# A minibinder against the phenylalanine-rich face of DRP44_00680

A phenylalanine near the tip of the chain begins a run of oily side chains, interspersed with charged ones, on nucleoid-associated protein DRP44_00680 from a candidate division TA06 bacterium. This target is paired with a 72-residue, three-helix binder. All structures and binding outcomes here are computer predictions, not measurements.

Target sequence: MFDDIFKKAKEFKEKLDKMQQELENETFETIVGGGLIKIISNGKGDILSIDIDESLLSPDKKELLSGLIISGLQSSQEKVKHITEEKMKDLQINLPGFPFGYEHN

Starting binder: SKSREERELDRAEEDFKREFRRAEENGRLSPEQAEDAESLMRDLERLRRQGGFEPLARIYSLFASIFAKANS

Co-folded model of the target and the binder:
């Protein structure tokens, strides 16, 4: 009984690993501050680049710059959550007597 | 502070860990099986940090239910 359970768990883990590879290759942009901050991320949540408008590069803009970066990172993380959820809905697990998927909400 | 989905995930995760520890303590798992379960749990923990609390809770609940039945 546990042998069969762990066979299914191993198959699921292989699908998880493939999903994470796909997420790593899926990039997206997050824009905040009316375009002053642009962040490139991937579906795993890695931050790949941050583009900062020159108007934010002065000492009197320190707090504004920090706030916009935090806002951008938070917005990027929300997108990672949505992308991850969509990928997990596509994940198929076939366990005996226990259907597994997002199509059943 | 936690959302409903995050609380459900916490509960499902604890249920699975309880059933896994029960199987382990009762000598029901090979060393390889115990290591495979630990590896899977690390993968799910990493995925939790990406979000997706609702589908993760479903995964944990499913495995908890399967382990509970095998432990009974």

Each candidate applies edits to the template, the best binder so far, and is compared with it.

## The middle of the interface

Q: Binder D43 pairs with target K13 near the like-charged D17, G51 grazes target K81 and T84, and I59 and F63 both meet target F12. What happens to binding with D43L+G51D+I59W+F63R?

A: It is predicted to get much weaker, with no reliable pose. Arginine at 63 may put a charge in an oily patch, though no edit is isolated.

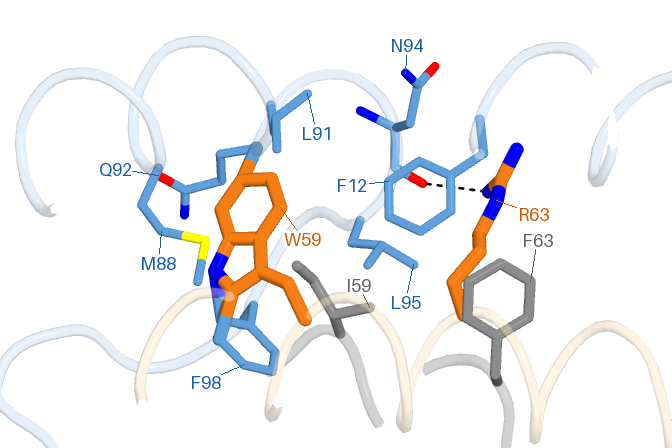
I59W+F63R near target F12, M88 and F98, with old side chains gray, new ones orange and target residues blue. In every panel, a dashed line is a polar contact in that particular model; some don't hold up in repeat predictions, and the text doesn't count them.

Q: Binder R46 has no lasting contact, L47 meets target M19 and M88, L62 target F98, and A70 target M1 and F2. Following R46H+L47F+L62F+A70Y, how does binding compare?

A: It is predicted to be far worse, and the pose is uncertain. The added rings may crowd the interface.

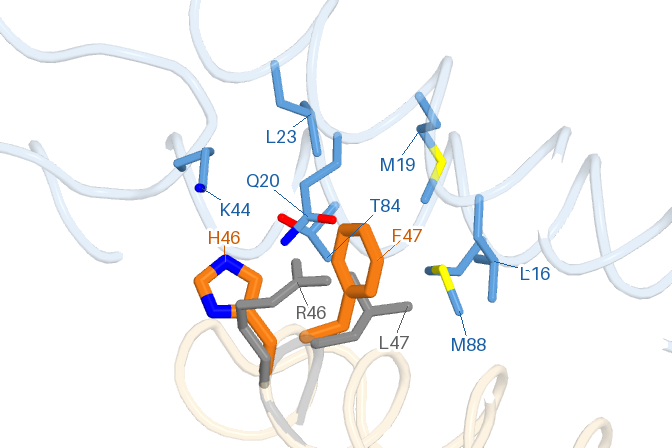
L47F+R46H near target L16, M19, Q20 and M88.

Q: Binder Q33 hydrogen-bonds to target D3 and rests on F6, D43 pairs with target K13, and L62 meets target F98. If we make Q33R+D43N+L62F, do we lose affinity?

A: Yes, predicted affinity falls sharply. R33 forms a salt bridge with target D3, N43 hydrogen-bonds to target D17, and F62 adds target P99. Binder D36 and L40 lose target F6 and F12, respectively, which may outweigh those gains.

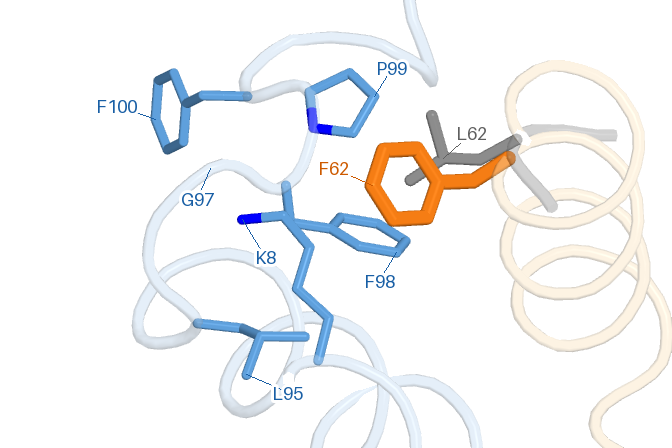
L62F near target L95, F98 and P99.

## The two ends of the interface

Q: Binder R28 lies against target F2, while S39, G51 and R58 only brush the target. Does R28W+S39R+G51Y+R58N enhance affinity?

A: No, predicted affinity is greatly diminished, without a dependable pose. Replacing the flexible loop glycine could strain the binder.

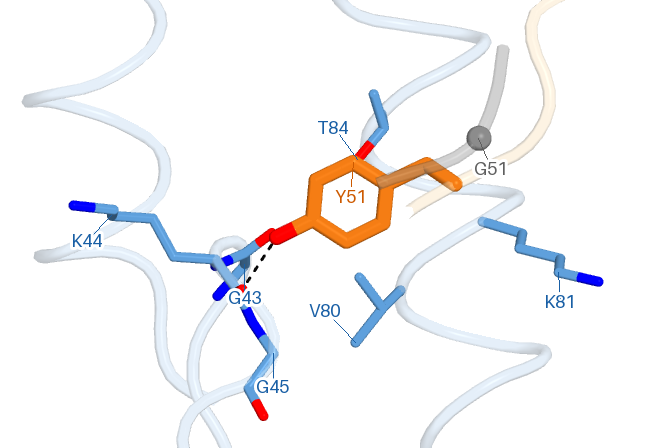
G51Y near target K44, V80, K81 and T84.

Q: Binder A37 meets target F6, L44 skims target F12 and L16, P55 meets target M88, and F67 covers target F2, I5 and F6. True or false: A37V+L44D+P55K+F67L strengthens binding.

A: False; predicted binding is far weaker, and no clear pose emerges. Aspartate at 44 probably sits badly among oily neighbors.

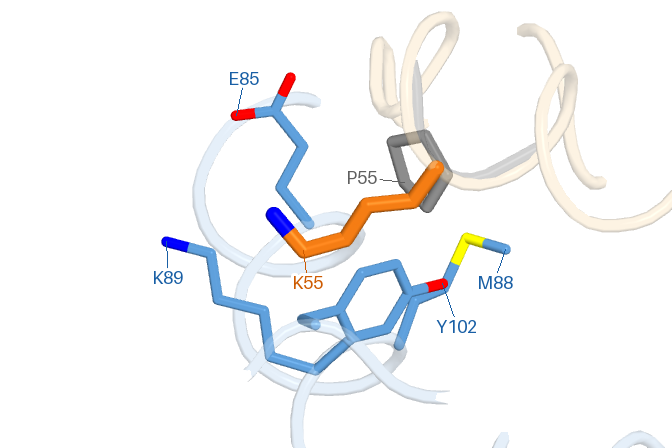
P55K, overlaid on the earlier pose, near target E85, M88 and K89.

Q: Binder L40 and I59 rest on target F12, and L62 on target F98. L40E+I59M+L62V would impair recognition. True?

A: True, modelled recognition is severely impaired, leaving no trustworthy pose. A carboxylate beside target F12 is a plausible cause.

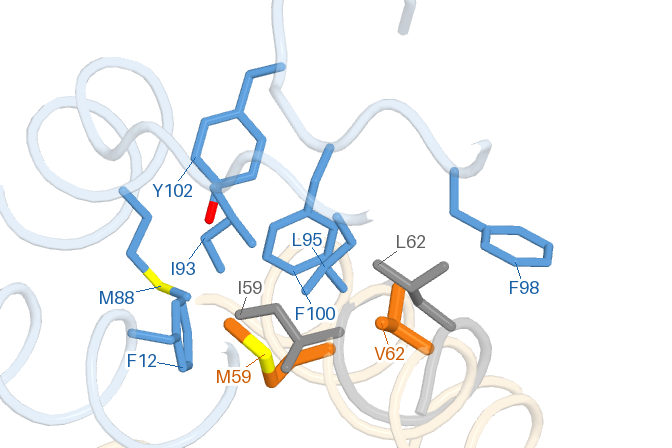
I59M+L62V, overlaid on the earlier pose, near target F12, L95 and F98.

Q: Binder Q50 hydrogen-bonds to target Q20 and T84 and touches K44 and V80. Binder L44 skims target F12 and L16, P55 meets target M88, and L62 target F98. What happens with L44I+Q50W+P55H+L62D?

A: Predicted binding gets much weaker, and the pose is unresolved. Tryptophan may be too large at 50, and aspartate is a poor partner for target F98.

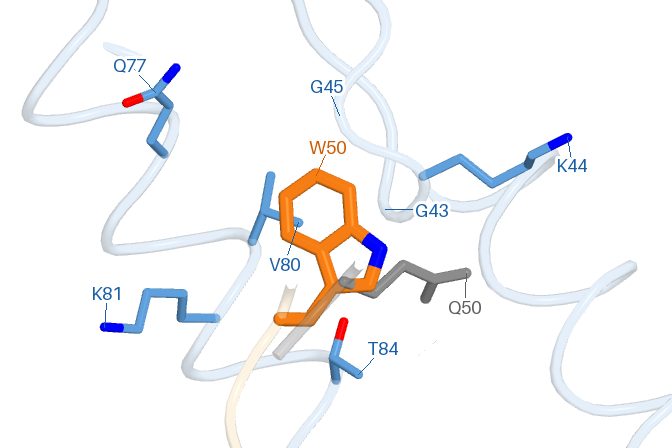
Q50W near target K44, V80 and T84.

Q: Binder Q50, P55 and F67 have those same contacts, including target T84, M88 and F6, respectively. Following Q50I+P55K+F67L, how does the binder compare?

A: It is expected to bind far worse, again without a firm pose. P55K+F67L recurs from an earlier setback, so isoleucine need not be responsible.

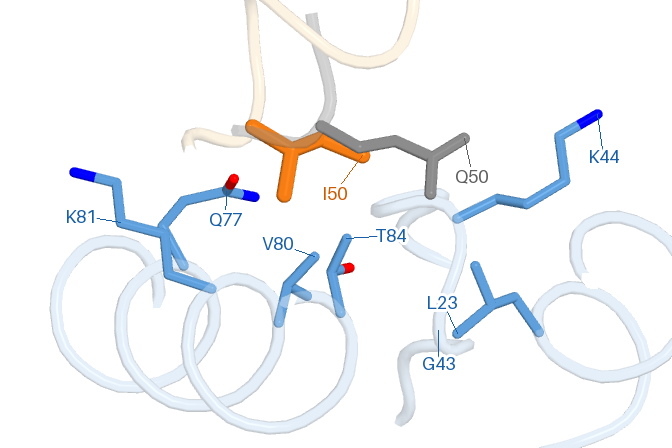
Q50I near target K44, V80 and T84.

## Helix 2 and its charged partners

Q: Binder E24 has no regular partner, L40 meets target F12, D43 target K13, and L62 target F98. If we make E24K+L40I+D43K+L62F, do we lose affinity?

A: Yes, computed affinity falls. K43 forms a salt bridge with target D17, I40 moves to target K13, and F62 adds target L95. Binder A23, R28 and L29 release target F2, but the cause remains unclear.

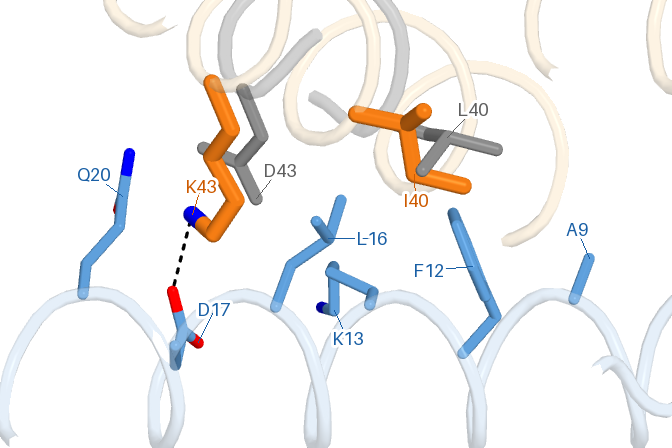
D43K+L40I near target F12, K13 and D17.

Q: Binder D43 sits between target K13 and D17, Q50 bonds to target Q20 and T84, and K69 has no stable contact. Does D43N+Q50V+K69E enhance affinity?

A: Yes, predicted affinity is enhanced, and this becomes the template. The pose shifts: N43 hydrogen-bonds to target D17 and, through backbone, Q20, while V50 nestles against target K44, V80 and T84. E69 barely reaches the target, and binder E32 pairs with target K10. Relieving repulsion from D17 may help, but D43N also appeared in a much weaker candidate, so credit goes to the combination. Binder A23, R28 and L29 release target F2 here too, so that loss is evidently tolerable.

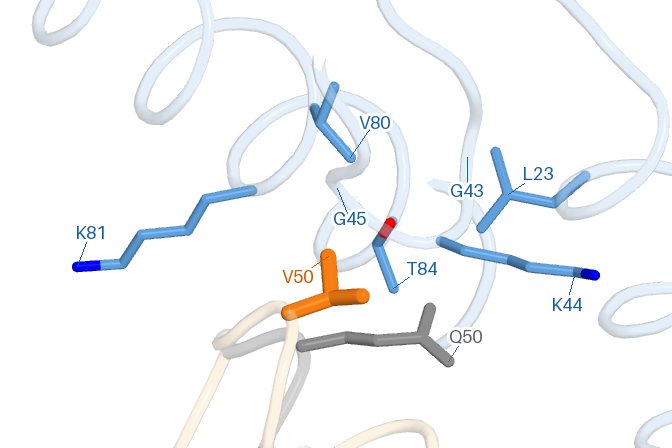
Q50V near target K44, V80 and T84.

Q: Binder L47 now meets target L16 and Q20, I59 target F12 and L16, and A70 target F6. True or false: L47F+I59T+A70G strengthens binding.

A: False; predicted binding gets weaker. F47 reaches further, to target M19, T84 and M88, and T59 bonds to target Q92. However, G70 scarcely touches the target and binder D36 loses target K10 and K13. Thinner oily packing from helix 3 may be the cost.

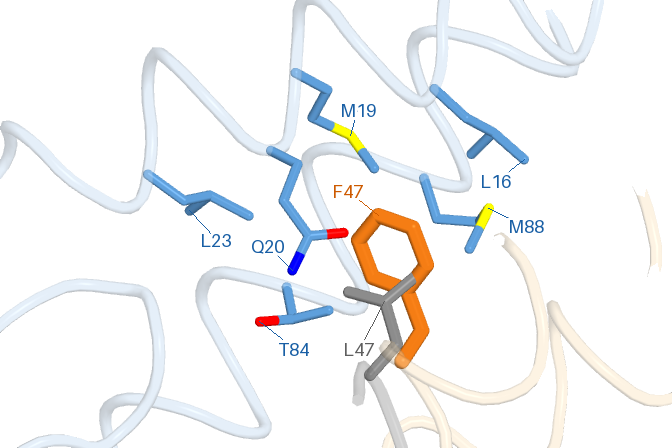
L47F near target L16, M19 and M88.

Q: Binder Q33 rests on target F6, D36 pairs with target K10 and touches K13, G52 grazes target K81, E85 and M88, and L62 meets target F98, P99 and F100. Q33R+D36L+G52V+L62F would impair recognition. True?

A: Not true; predicted recognition improves, and these edits join the template. R33 forms a salt bridge with target D3, L36 lies across target A9, K10 and K13, V52 meets target T84, and F62 meets target L95 and F98. Binder N43 gains bonds to target K13 and Q20. Leucine probably suits the lysines' oily stems. Q33R and L62F both appeared in weaker candidates, so context seems to matter.

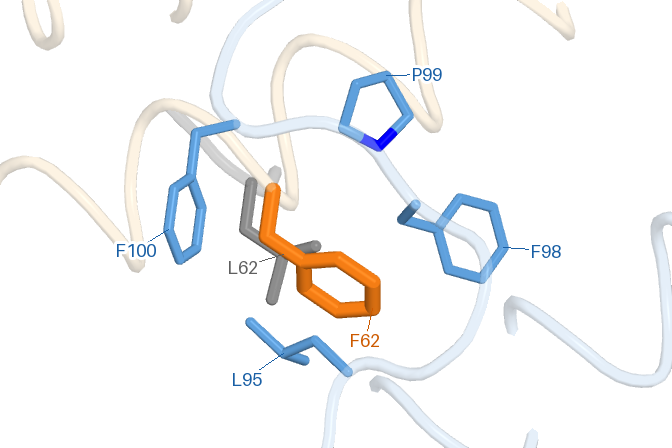
L62F near target L95, F98 and F100.

## The oily patch and the polar stripe

Q: Binder L40 meets target K13, P55 target M88, and I66 target F2, I5 and F6. What happens with L40I+P55K+I66V?

A: Predicted binding gets much weaker. I40 adds target A9 and F12, K55 adds target F100, and V66 keeps only target I5. Binder S39 and N43 lose hydrogen bonds to target K13, so a disturbed polar network may contribute.

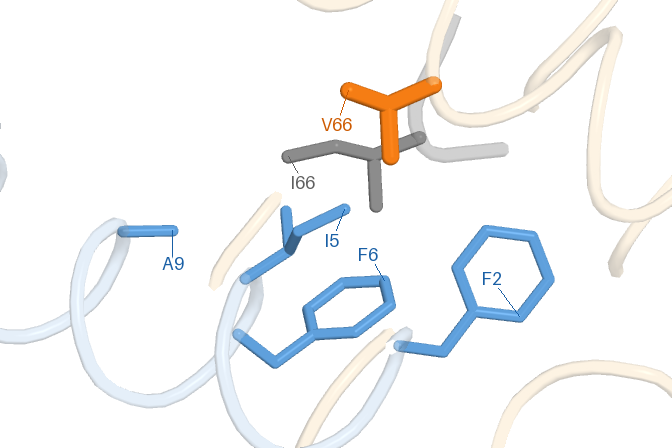
I66V near target F2, I5 and F6.

Q: Binder N43 bonds to target K13, D17 and Q20, R46 pairs with target E24, and S65 has no consistent contact. Following N43K+R46A+S65G, how does binding compare?

A: It is predicted to be worse. K43 trades its hydrogen bonds for a salt bridge with target D17, and A46 loses target E24. Asparagine both donates and accepts hydrogen bonds, which may suit this mixed site better.

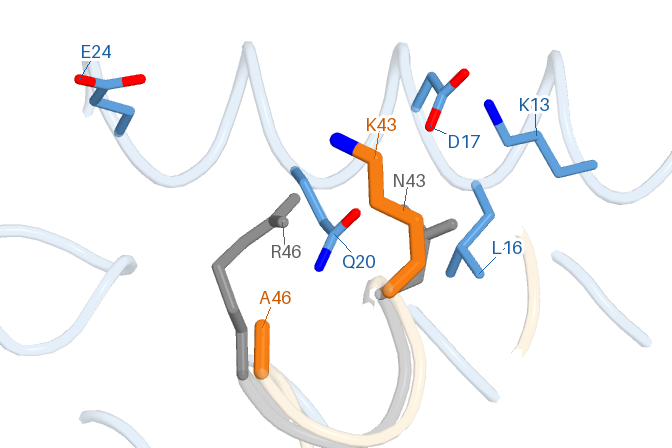
N43K+R46A near target K13, D17, Q20 and E24.

Q: Binder D15 lacks a lasting contact, while R33 and R46 pair with target D3 and E24. If we make D15Q+R33I+R46I, do we lose affinity?

A: Yes, predicted affinity falls. I33 meets target F2 and F6, and I46 target K44, apparently too little to replace the salt bridges.

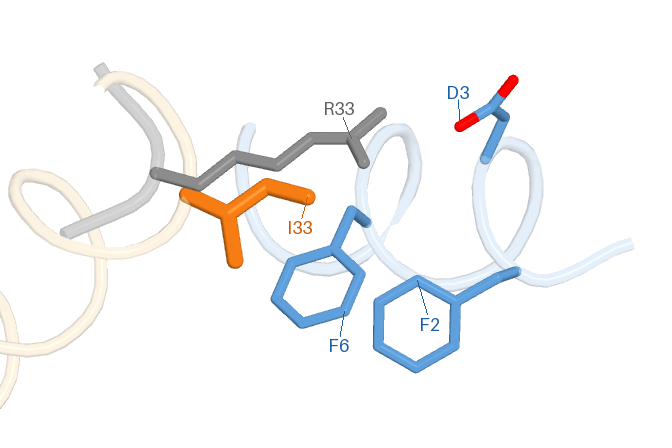
R33I near target F2, D3 and F6.

Q: Binder N43 bonds to target K13, D17 and Q20, L56 meets target M88, F62 meets target L95 and F98, and S65 has no fixed partner. Does N43H+L56I+F62M+S65H enhance affinity?

A: No, modelled affinity is greatly diminished. H43 keeps target D17 and Q20 but loses K13, M62 slides toward target P99 and F100, I56 loses target M88, and binder F63 leaves target F12. Loosened oily packing may contribute.

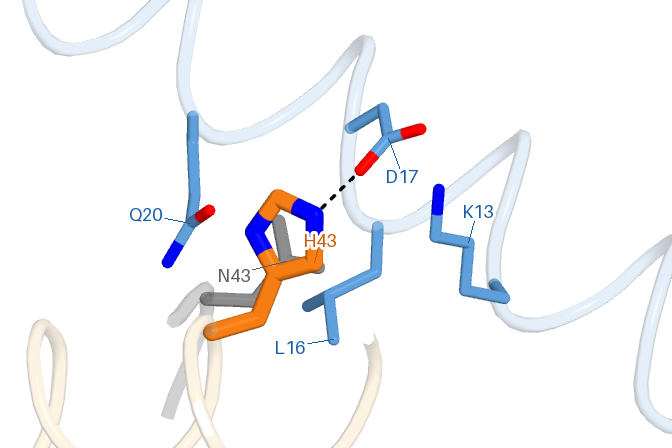
N43H near target K13, D17 and Q20.

Q: Binder D15 has no lasting contact, I66 meets target F2, I5 and F6, and F67 target F6. True or false: D15R+I66V+F67L strengthens binding.

A: False; predicted binding is essentially unchanged, and the template stays. V66 keeps only target I5, but L67 meets target F2 and I5, perhaps compensating. Neither edit alone, then, need explain the earlier setbacks.

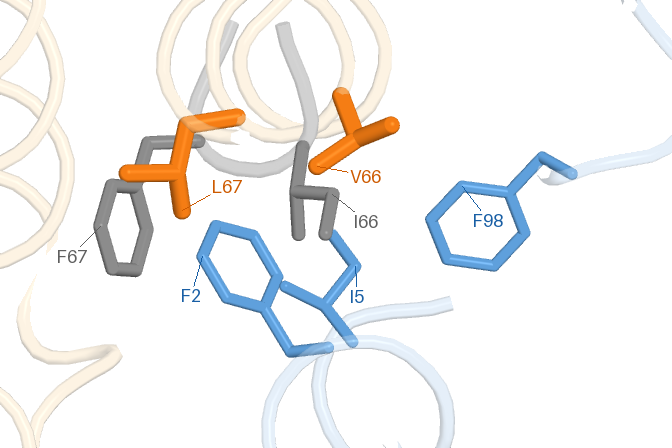
I66V+F67L near target F2, I5 and F98, with the old binder overlaid on the new pose.

## What this target wants

The best design carries Q33R+D36L+D43N+Q50V+G52V+L62F+K69E. It has a confidently modelled interface and is predicted to bind better than the start.

Final binder: SKSREERELDRAEEDFKREFRRAEENGRLSPERAELAESLMRNLERLRRVGVFEPLARIYSFFASIFAEANS

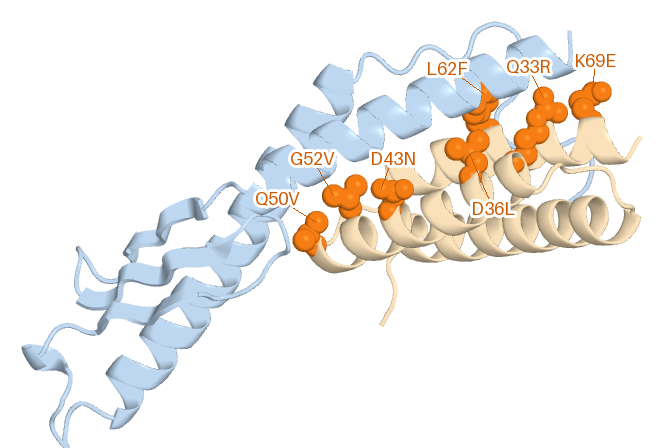
The final complex, with the target pale blue, the binder pale orange and changed side chains as orange spheres.

The predictions favor an oily helix 3: binder I59 and F63 on target F12, F62 on target L95 and F98, and P55 and L56 on target M88. Binder positions 66 and 67 cover target F2, I5 and F6, and can tolerate smaller hydrophobic residues.

Along helix 2, they favor arginines at 33 and 46 for target D3 and E24, leucines at 36 and 40 against target K13, and asparagine at 43 linking target K13, D17 and Q20. Compact valines at 50 and 52 suit the surface around target T84.

They disfavor charges in the oily patch, bulky rings at 47 or 50, replacing P55, and removing the arginines' salt bridges. Because edits always came in groups, these preferences remain inferences.